The target is a DUF424 domain-containing protein from a Candidatus Woesearchaeota archaeon, possibly just one domain of it. Its binding site combines strands bearing hydrophobic side chains with loops rich in aspartate.

Target sequence: MSSLRFKMKLVVKVHSKDGKTLVAVCDKDLLGSVFEEGDRILDLSGDFYDGDEMSEEEAGDLIRNADIVNLVGVNAVKVGVDDDIIDEDAVQTVEGVPYAIGIVIEDE

Starting design, an 81-residue minibinder: RKQIVRAGNRRVEITEEAEGKYLISYVVNGKTVIQFKDEGEMVIPQLVKKKDIAYLIVPKKNSTDWDFYTIDLEKKEVKLQ

Predicted starting complex, target first:
Amino acid sequence: MSSLRFKMKLVVKVHSKDGKTLVAVCDKDLLGSVFEEGDRILDLSGDFYDGDEMSEEEAGDLIRNADIVNLVGVNAVKVGVDDDIIDEDAVQTVEGVPYAIGIVIEDE
Amino acid sequence: RKQIVRAGNRRVEITEEAEGKYLISYVVNGKTVIQFKDEGEMVIPQLVKKKDIAYLIVPKKNSTDWDFYTIDLEKKEVKLQ
Repeated sequence: MSSLRFKMKLVVKVHSKDGKTLVAVCDKDLLGSVFEEGDRILDLSGDFYDGDEMSEEEAGDLIRNADIVNLVGVNAVKVGVDDDIIDEDAVQTVEGVPYAIGIVIEDE
Repeated sequence: RKQIVRAGNRRVEITEEAEGKYLISYVVNGKTVIQFKDEGEMVIPQLVKKKDIAYLIVPKKNSTDWDFYTIDLEKKEVKLQ
């Protein structure tokens, strides 16, 4: 089984600010791309998504402990849906690319 | 150029007024009800609405930073965390 290459489908970057953790998860093959549909833009260029390659299992561990989860791509979004971090009904698309955000709101 | 970010029946409109300087408008029923500014080139701003509060996350393109806003329509307040 040559699963090592396929296990690294995601790029994950952990951001920390003022005691909050934001985990950005992007499908590896989407990194660096910009998608645009009308007045909606999904811009994966720059540094924000450019993190470490990870398996879906490793990414799942990180997002379950995050305050904010930012997911782009079929594989990234699936991890968030499978972990009940985001609602499947809240997933949006641009040029067929799914994306979603999950926020843990303690006061609400 | 204008970018639209939606959550359900609510949206923000983001207009770059100068390089790296953005005007953000929270729009309800086609009318801007709250405006505020954000600086720094952004990627994939996202909006989440829970009850009467909207949460706007603005990741920064060339850094590890982001802005996190709460938008309270009832109080007409915007707070940056």

All structures and binding effects here come from computation rather than measurement.

At the start, the binder's first strand forms a backbone hydrogen bond from I4 to target D39. Binder I57 lies against target I68, I101 and I103, while binder W66 covers target H15, S16, K17 and L22. Each variant is made from, and compared with, the best design so far, called the working design.

What does I57→F do to the binder's affinity for the target?

Prediction: Lowers it. On the sixth strand, phenylalanine reaches target L22, F48 and N70 but gives up I68 and I103, and binder K61 loses its hydrogen bond to target S45. The ring may be too bulky to fit without disturbing its neighbours. I57 stays.

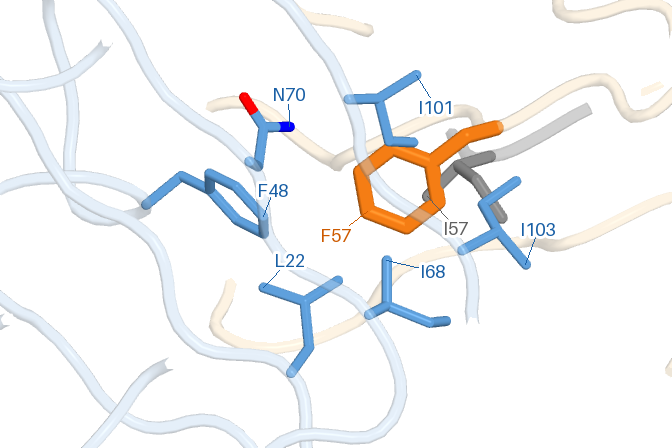
I57→F near target L22, F48, I68 and I103, with the old side chain gray, the new one orange and target residues blue. Only one of the repeated predictions is pictured each time, with dashes for its possible hydrogen bonds; the text counts only contacts that most of the models share.

Does the variant with R1→M, I4→F and T64→I bind less or more avidly than the working design?

Prediction: Far more avidly. Binder position 1 trades a salt bridge with target E36 for nonpolar contact with I41. Position 4 keeps its backbone bond to target D39, and loop position 64 moves its hydrogen bond from target H15 to S16. The binder shifts, bringing its E41 against target G46 and D47. No single replacement can take the credit, and all three enter the working design.

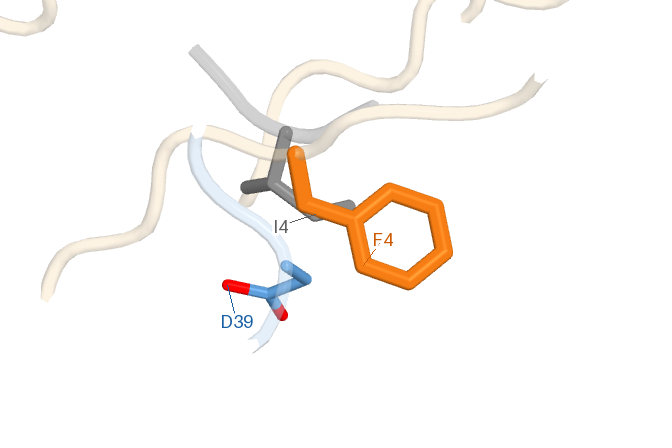
I4→F beside target D39.

What would you expect from F4→Y, Y55→F and I57→K together?

Prediction: Expect much weaker binding. The variant cannot be placed reliably on the target and is discarded. In the working design, Y55 touches target I101 and I103, and I57 now sits among target L22, F48, N70 and I101. Burying a lysine in that largely oily patch is a plausible cause, though the other replacements may contribute.

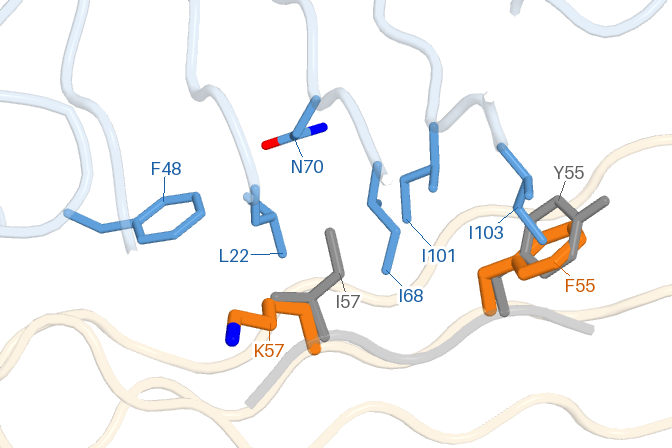
I57→K and Y55→F laid onto the earlier pose, near target L22, F48, I101 and I103.

Is there any binding benefit from F4→V, E41→Q and L47→V?

Prediction: None; the set is a liability and is left behind. Binder V4 loses the backbone bond to target D39, and V47 the one to target Q92. Binder Q41 bonds to target D43 instead of the backbone of D47 and F48. Modest side-chain changes thus disturb hydrogen bonds in separate parts of the site, and any of these losses could matter.

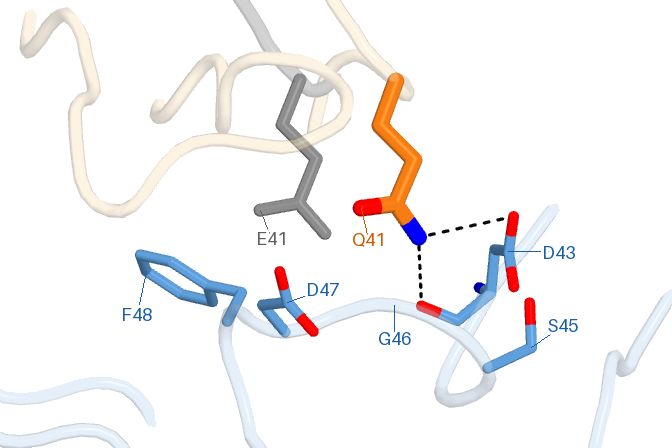
E41→Q beside target D43, G46, D47 and F48.

Would you keep the M42→K variant or drop it?

Prediction: Drop it; binding suffers badly. The loop methionine rests against target D43, and with lysine there is no dependable bound arrangement. A positive charge beside an aspartate looks reasonable, so the contacts do not explain this result.

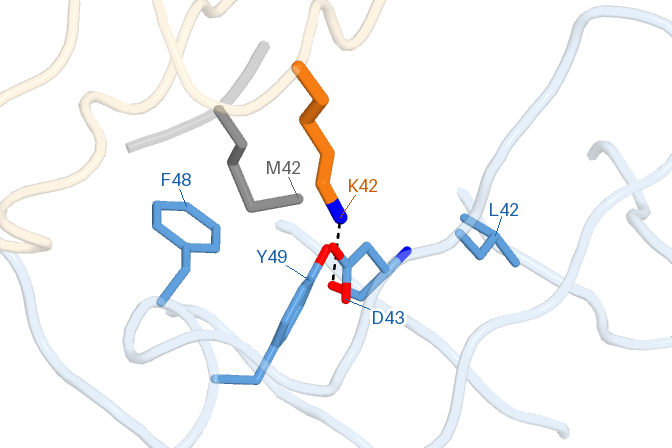
M42→K near target L42, D43, F48 and Y49.

What do R6→K, I44→Y and K50→N do to affinity?

Prediction: They lower it sharply. Binder position 6 loses its salt bridge to target D39, and position 50 its bridge to D89. The tyrosine keeps isoleucine's contact with target F48 and adds Y49 and D43, but binder E41 loses its bond to the F48 backbone. The lost polar pairings may outweigh the added surface. Nothing is carried forward.

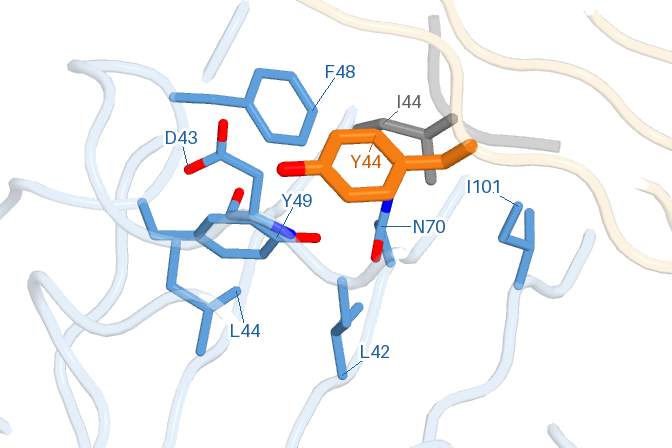
I44→Y near target D43, F48 and Y49.

Can you tell whether the variant with V5→T, L47→V and F68→I binds less or more avidly?

Prediction: Far less avidly, so it is set aside. No trustworthy placement emerges. Beforehand, binder V5 has no steady target contact, L47 makes a backbone bond to target Q92, and F68 lies on target I68 and I103. Removing the ring may leave that hydrophobic patch poorly covered, but its effect is not isolated.

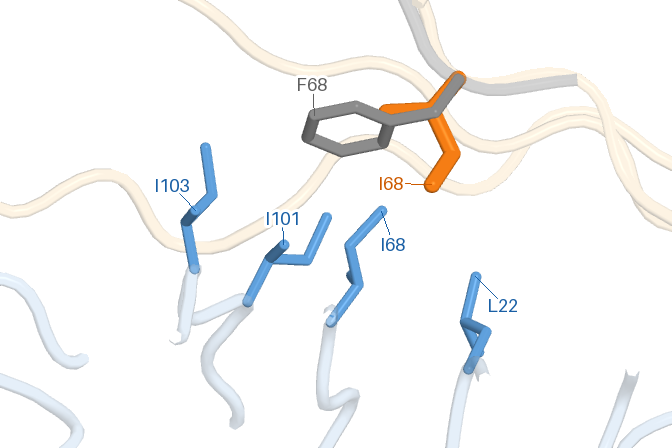
F68→I laid onto the earlier pose, near target L22, I68, I101 and I103.

What would you expect if I64→T were applied alone?

Prediction: Expect roughly unchanged binding. Threonine keeps the backbone pairing with target S16 and adds a bond through its hydroxyl. Binder D65 gains a salt bridge to target K17, while binder E41 loses contacts with target G46, D47 and F48. Gains and losses may cancel, and the working design retains I64.

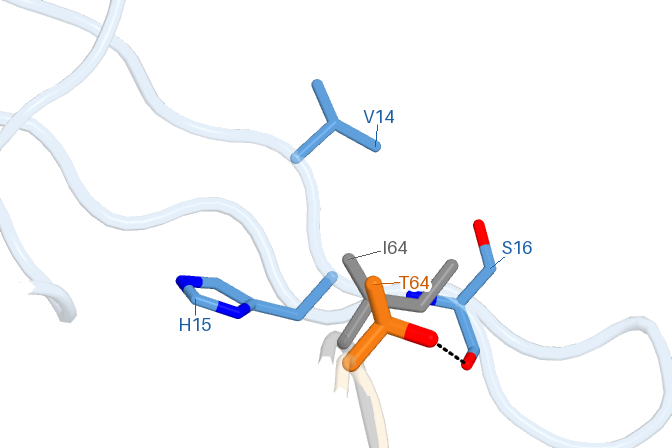
I64→T beside target V14, H15 and S16.

Is there any binding benefit from W66→F?

Prediction: Yes, a benefit, and F66 joins the working design. On the seventh strand, the smaller ring still meets target H15, K17, L22 and I68. It picks up S16 while giving up K20 and a backbone bond to K17. Phenylalanine may simply fit this surface more neatly than tryptophan.

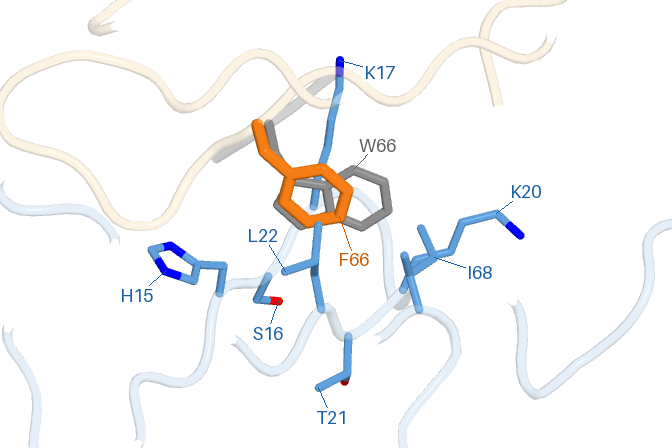
W66→F among target H15, S16, K17, L22 and I68.

Would you keep or drop a variant carrying F4→I, E41→N and M42→K?

Prediction: Drop it; binding suffers greatly. The binder shifts, leaving its positions 4 and 42 without steady partners. Binder N41 only grazes target R40, where glutamate held the backbone of D47 and F48, and bonds to target A90 and Q92 also vanish. The shorter, neutral asparagine may be unable to anchor the loop, although the blame cannot be divided.

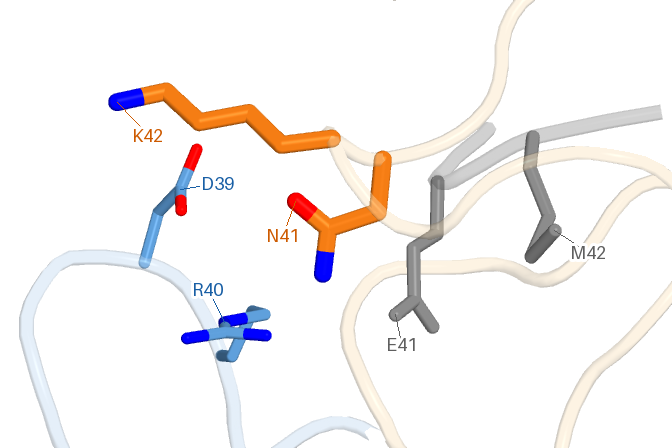
E41→N and M42→K near target D39 and R40, with the old binder laid onto the new pose.

What happens to affinity with R6→Y, K50→N and F68→Q?

Prediction: It falls steeply, and the working design stands. The variant has no convincing position on the target. It removes the charges that pair with target D39 and D89 and makes the side chain facing target I68 and I103 polar, any of which could be costly.

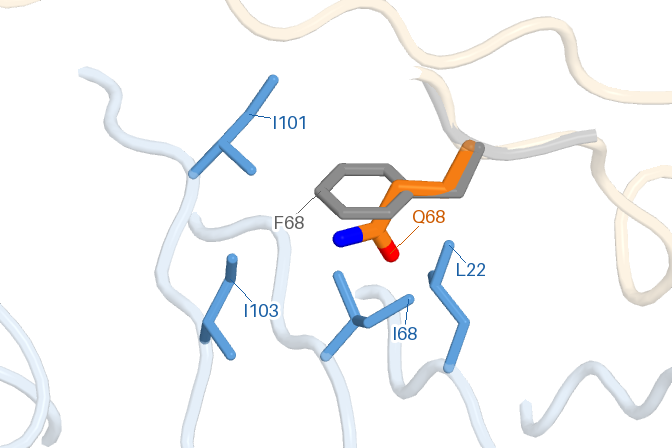
F68→Q laid onto the earlier pose, near target L22, I68, I101 and I103.

With K50→R, N62→M and F66→Y, does the binder hold the target less or more avidly?

Prediction: Far less avidly. It docks differently, and R50, though still positive, loses the bridge to target D89. Binder position 62 goes from brushing target D47 to lying against D43 and Y49. Binder Y66 keeps target L22 and I68 but leaves H15, S16 and K17. Its hydroxyl may fit poorly, but the rearrangement obscures the cause. None of these is kept.

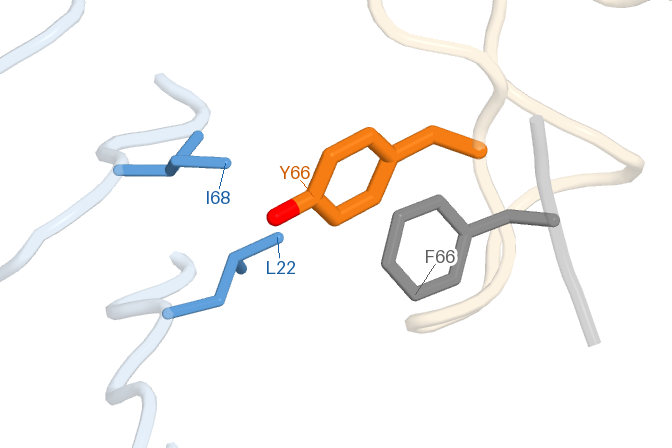
F66→Y near target L22 and I68, with the old binder laid onto the new pose.

What would you expect from I44→F, P45→I and D65→Q?

Prediction: Expect weaker binding. On the fifth strand, F44 adds target Y49 and Y99 to the existing F48 contact, and I45, replacing a lightly touching proline, makes a backbone bond to target R40. Binder position 65 moves from target K17 to S16. However, binder E41 loses its bond to target F48 and approaches the like charge of D47, which may outweigh those additions. The variant is dropped.

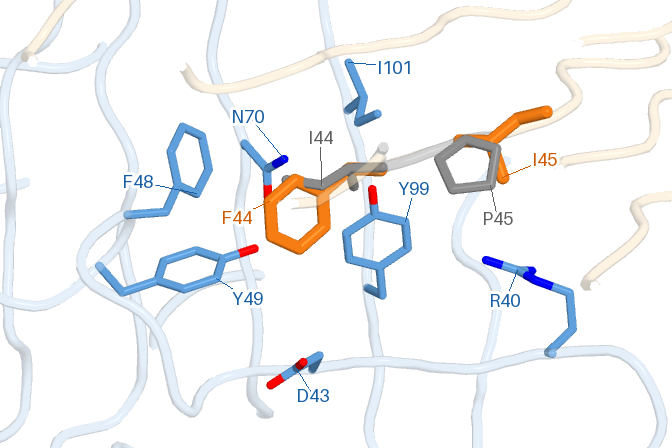
I44→F and P45→I near target R40, F48, Y49 and Y99.

Is there any binding benefit from F4→I, M42→K and I64→T?

Prediction: Yes, and this becomes the working design. Where methionine only skimmed target D43, K42 forms a salt bridge with it and bonds to the backbone of D43 and S45. Binder I4 keeps its bond to target D39, and T64 keeps target S16 while adding H15.

Lysine's value seems to depend on its setting. It fares badly alone in an earlier design and again alongside N41, whereas here it accompanies binder I4, E41, T64 and F66. The gain belongs to the combination.

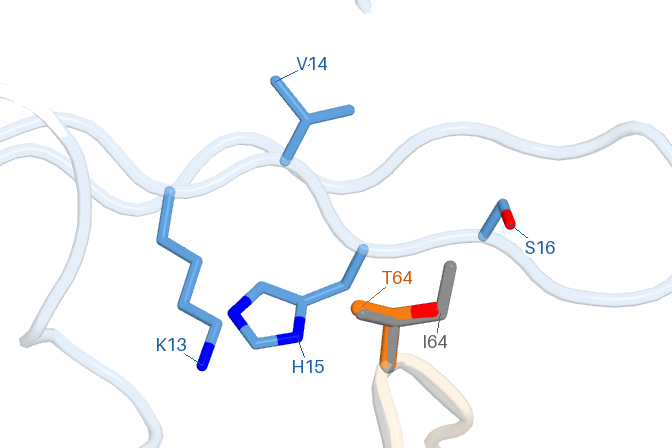
I64→T beside target K13, V14, H15 and S16.

Would you keep the K2→E variant or drop it?

Prediction: Either way; binding hardly shifts. Both side chains make only glancing contact with target D39 and I41, probably too little for the charge reversal to matter. K2 remains.

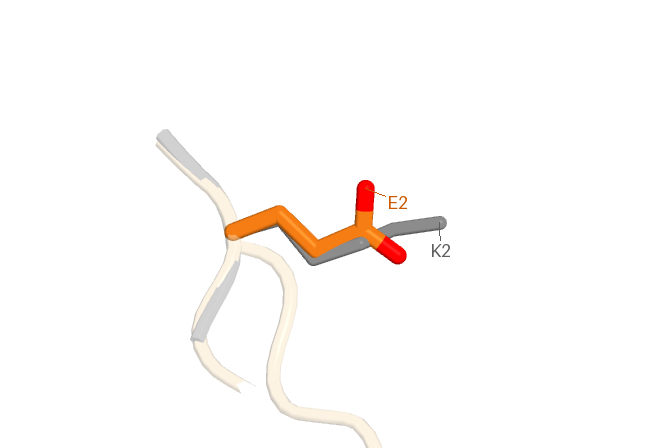
K2→E, with no target residue close enough to be drawn.

What does S63→T do to affinity?

Prediction: Nothing meaningful; affinity holds steady. This loop position loses a faint contact with target H15, while binder F66 gains a backbone bond to target K17. The position appears peripheral, and S63 stays.

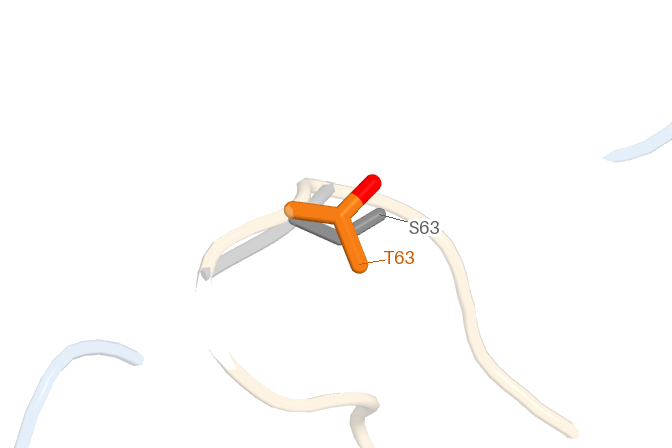
S63→T, with no target residue within drawing range.

The best design overall is the one produced by F4→I, M42→K and I64→T. Since positions 4 and 64 have reverted, it differs from the start only by R1→M, M42→K and W66→F. It is predicted to bind far better than the starting design, with a confidently modelled interface.

Final sequence: MKQIVRAGNRRVEITEEAEGKYLISYVVNGKTVIQFKDEGEKVIPQLVKKKDIAYLIVPKKNSTDFDFYTIDLEKKEVKLQ

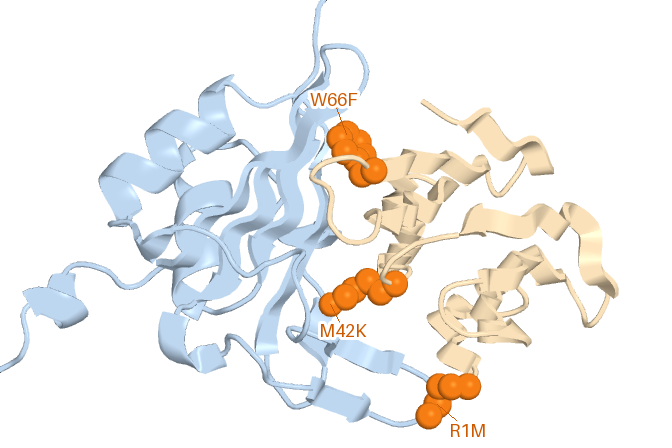
The final complex, with the target pale blue, the binder pale orange and side chains that differ from the start as orange spheres.

Against this target, the predictions favor a hydrophobic centre of well-fitted side chains. Binder I57 faces target L22, F48 and I101, binder I44 and P59 meet target F48, and binder Y55 and F68 share target I103. Phenylalanine is preferred to tryptophan at binder position 66, the only gain traced to a single replacement. At the edge, binder M1 offers nonpolar contact to target I41.

Around that centre, they favor positive side chains at binder R6, K50 and, in the appropriate setting, K42, facing target D39, D89 and D43 respectively. They also favor a glutamate at binder position 41 holding the backbone of target D47 and F48. Binder positions 4 and 64 bond through the backbone and accept more than one side chain, while binder Q46 and L47 add hydrogen bonds around target A90 and Q92.

The predictions disfavor phenylalanine at binder position 57. Less certainly, because these replacements come in groups, they argue against a charge there, aromatic rings at 44, valine at 47, tyrosine at 66, and giving up binder R6, E41, K50 or F68.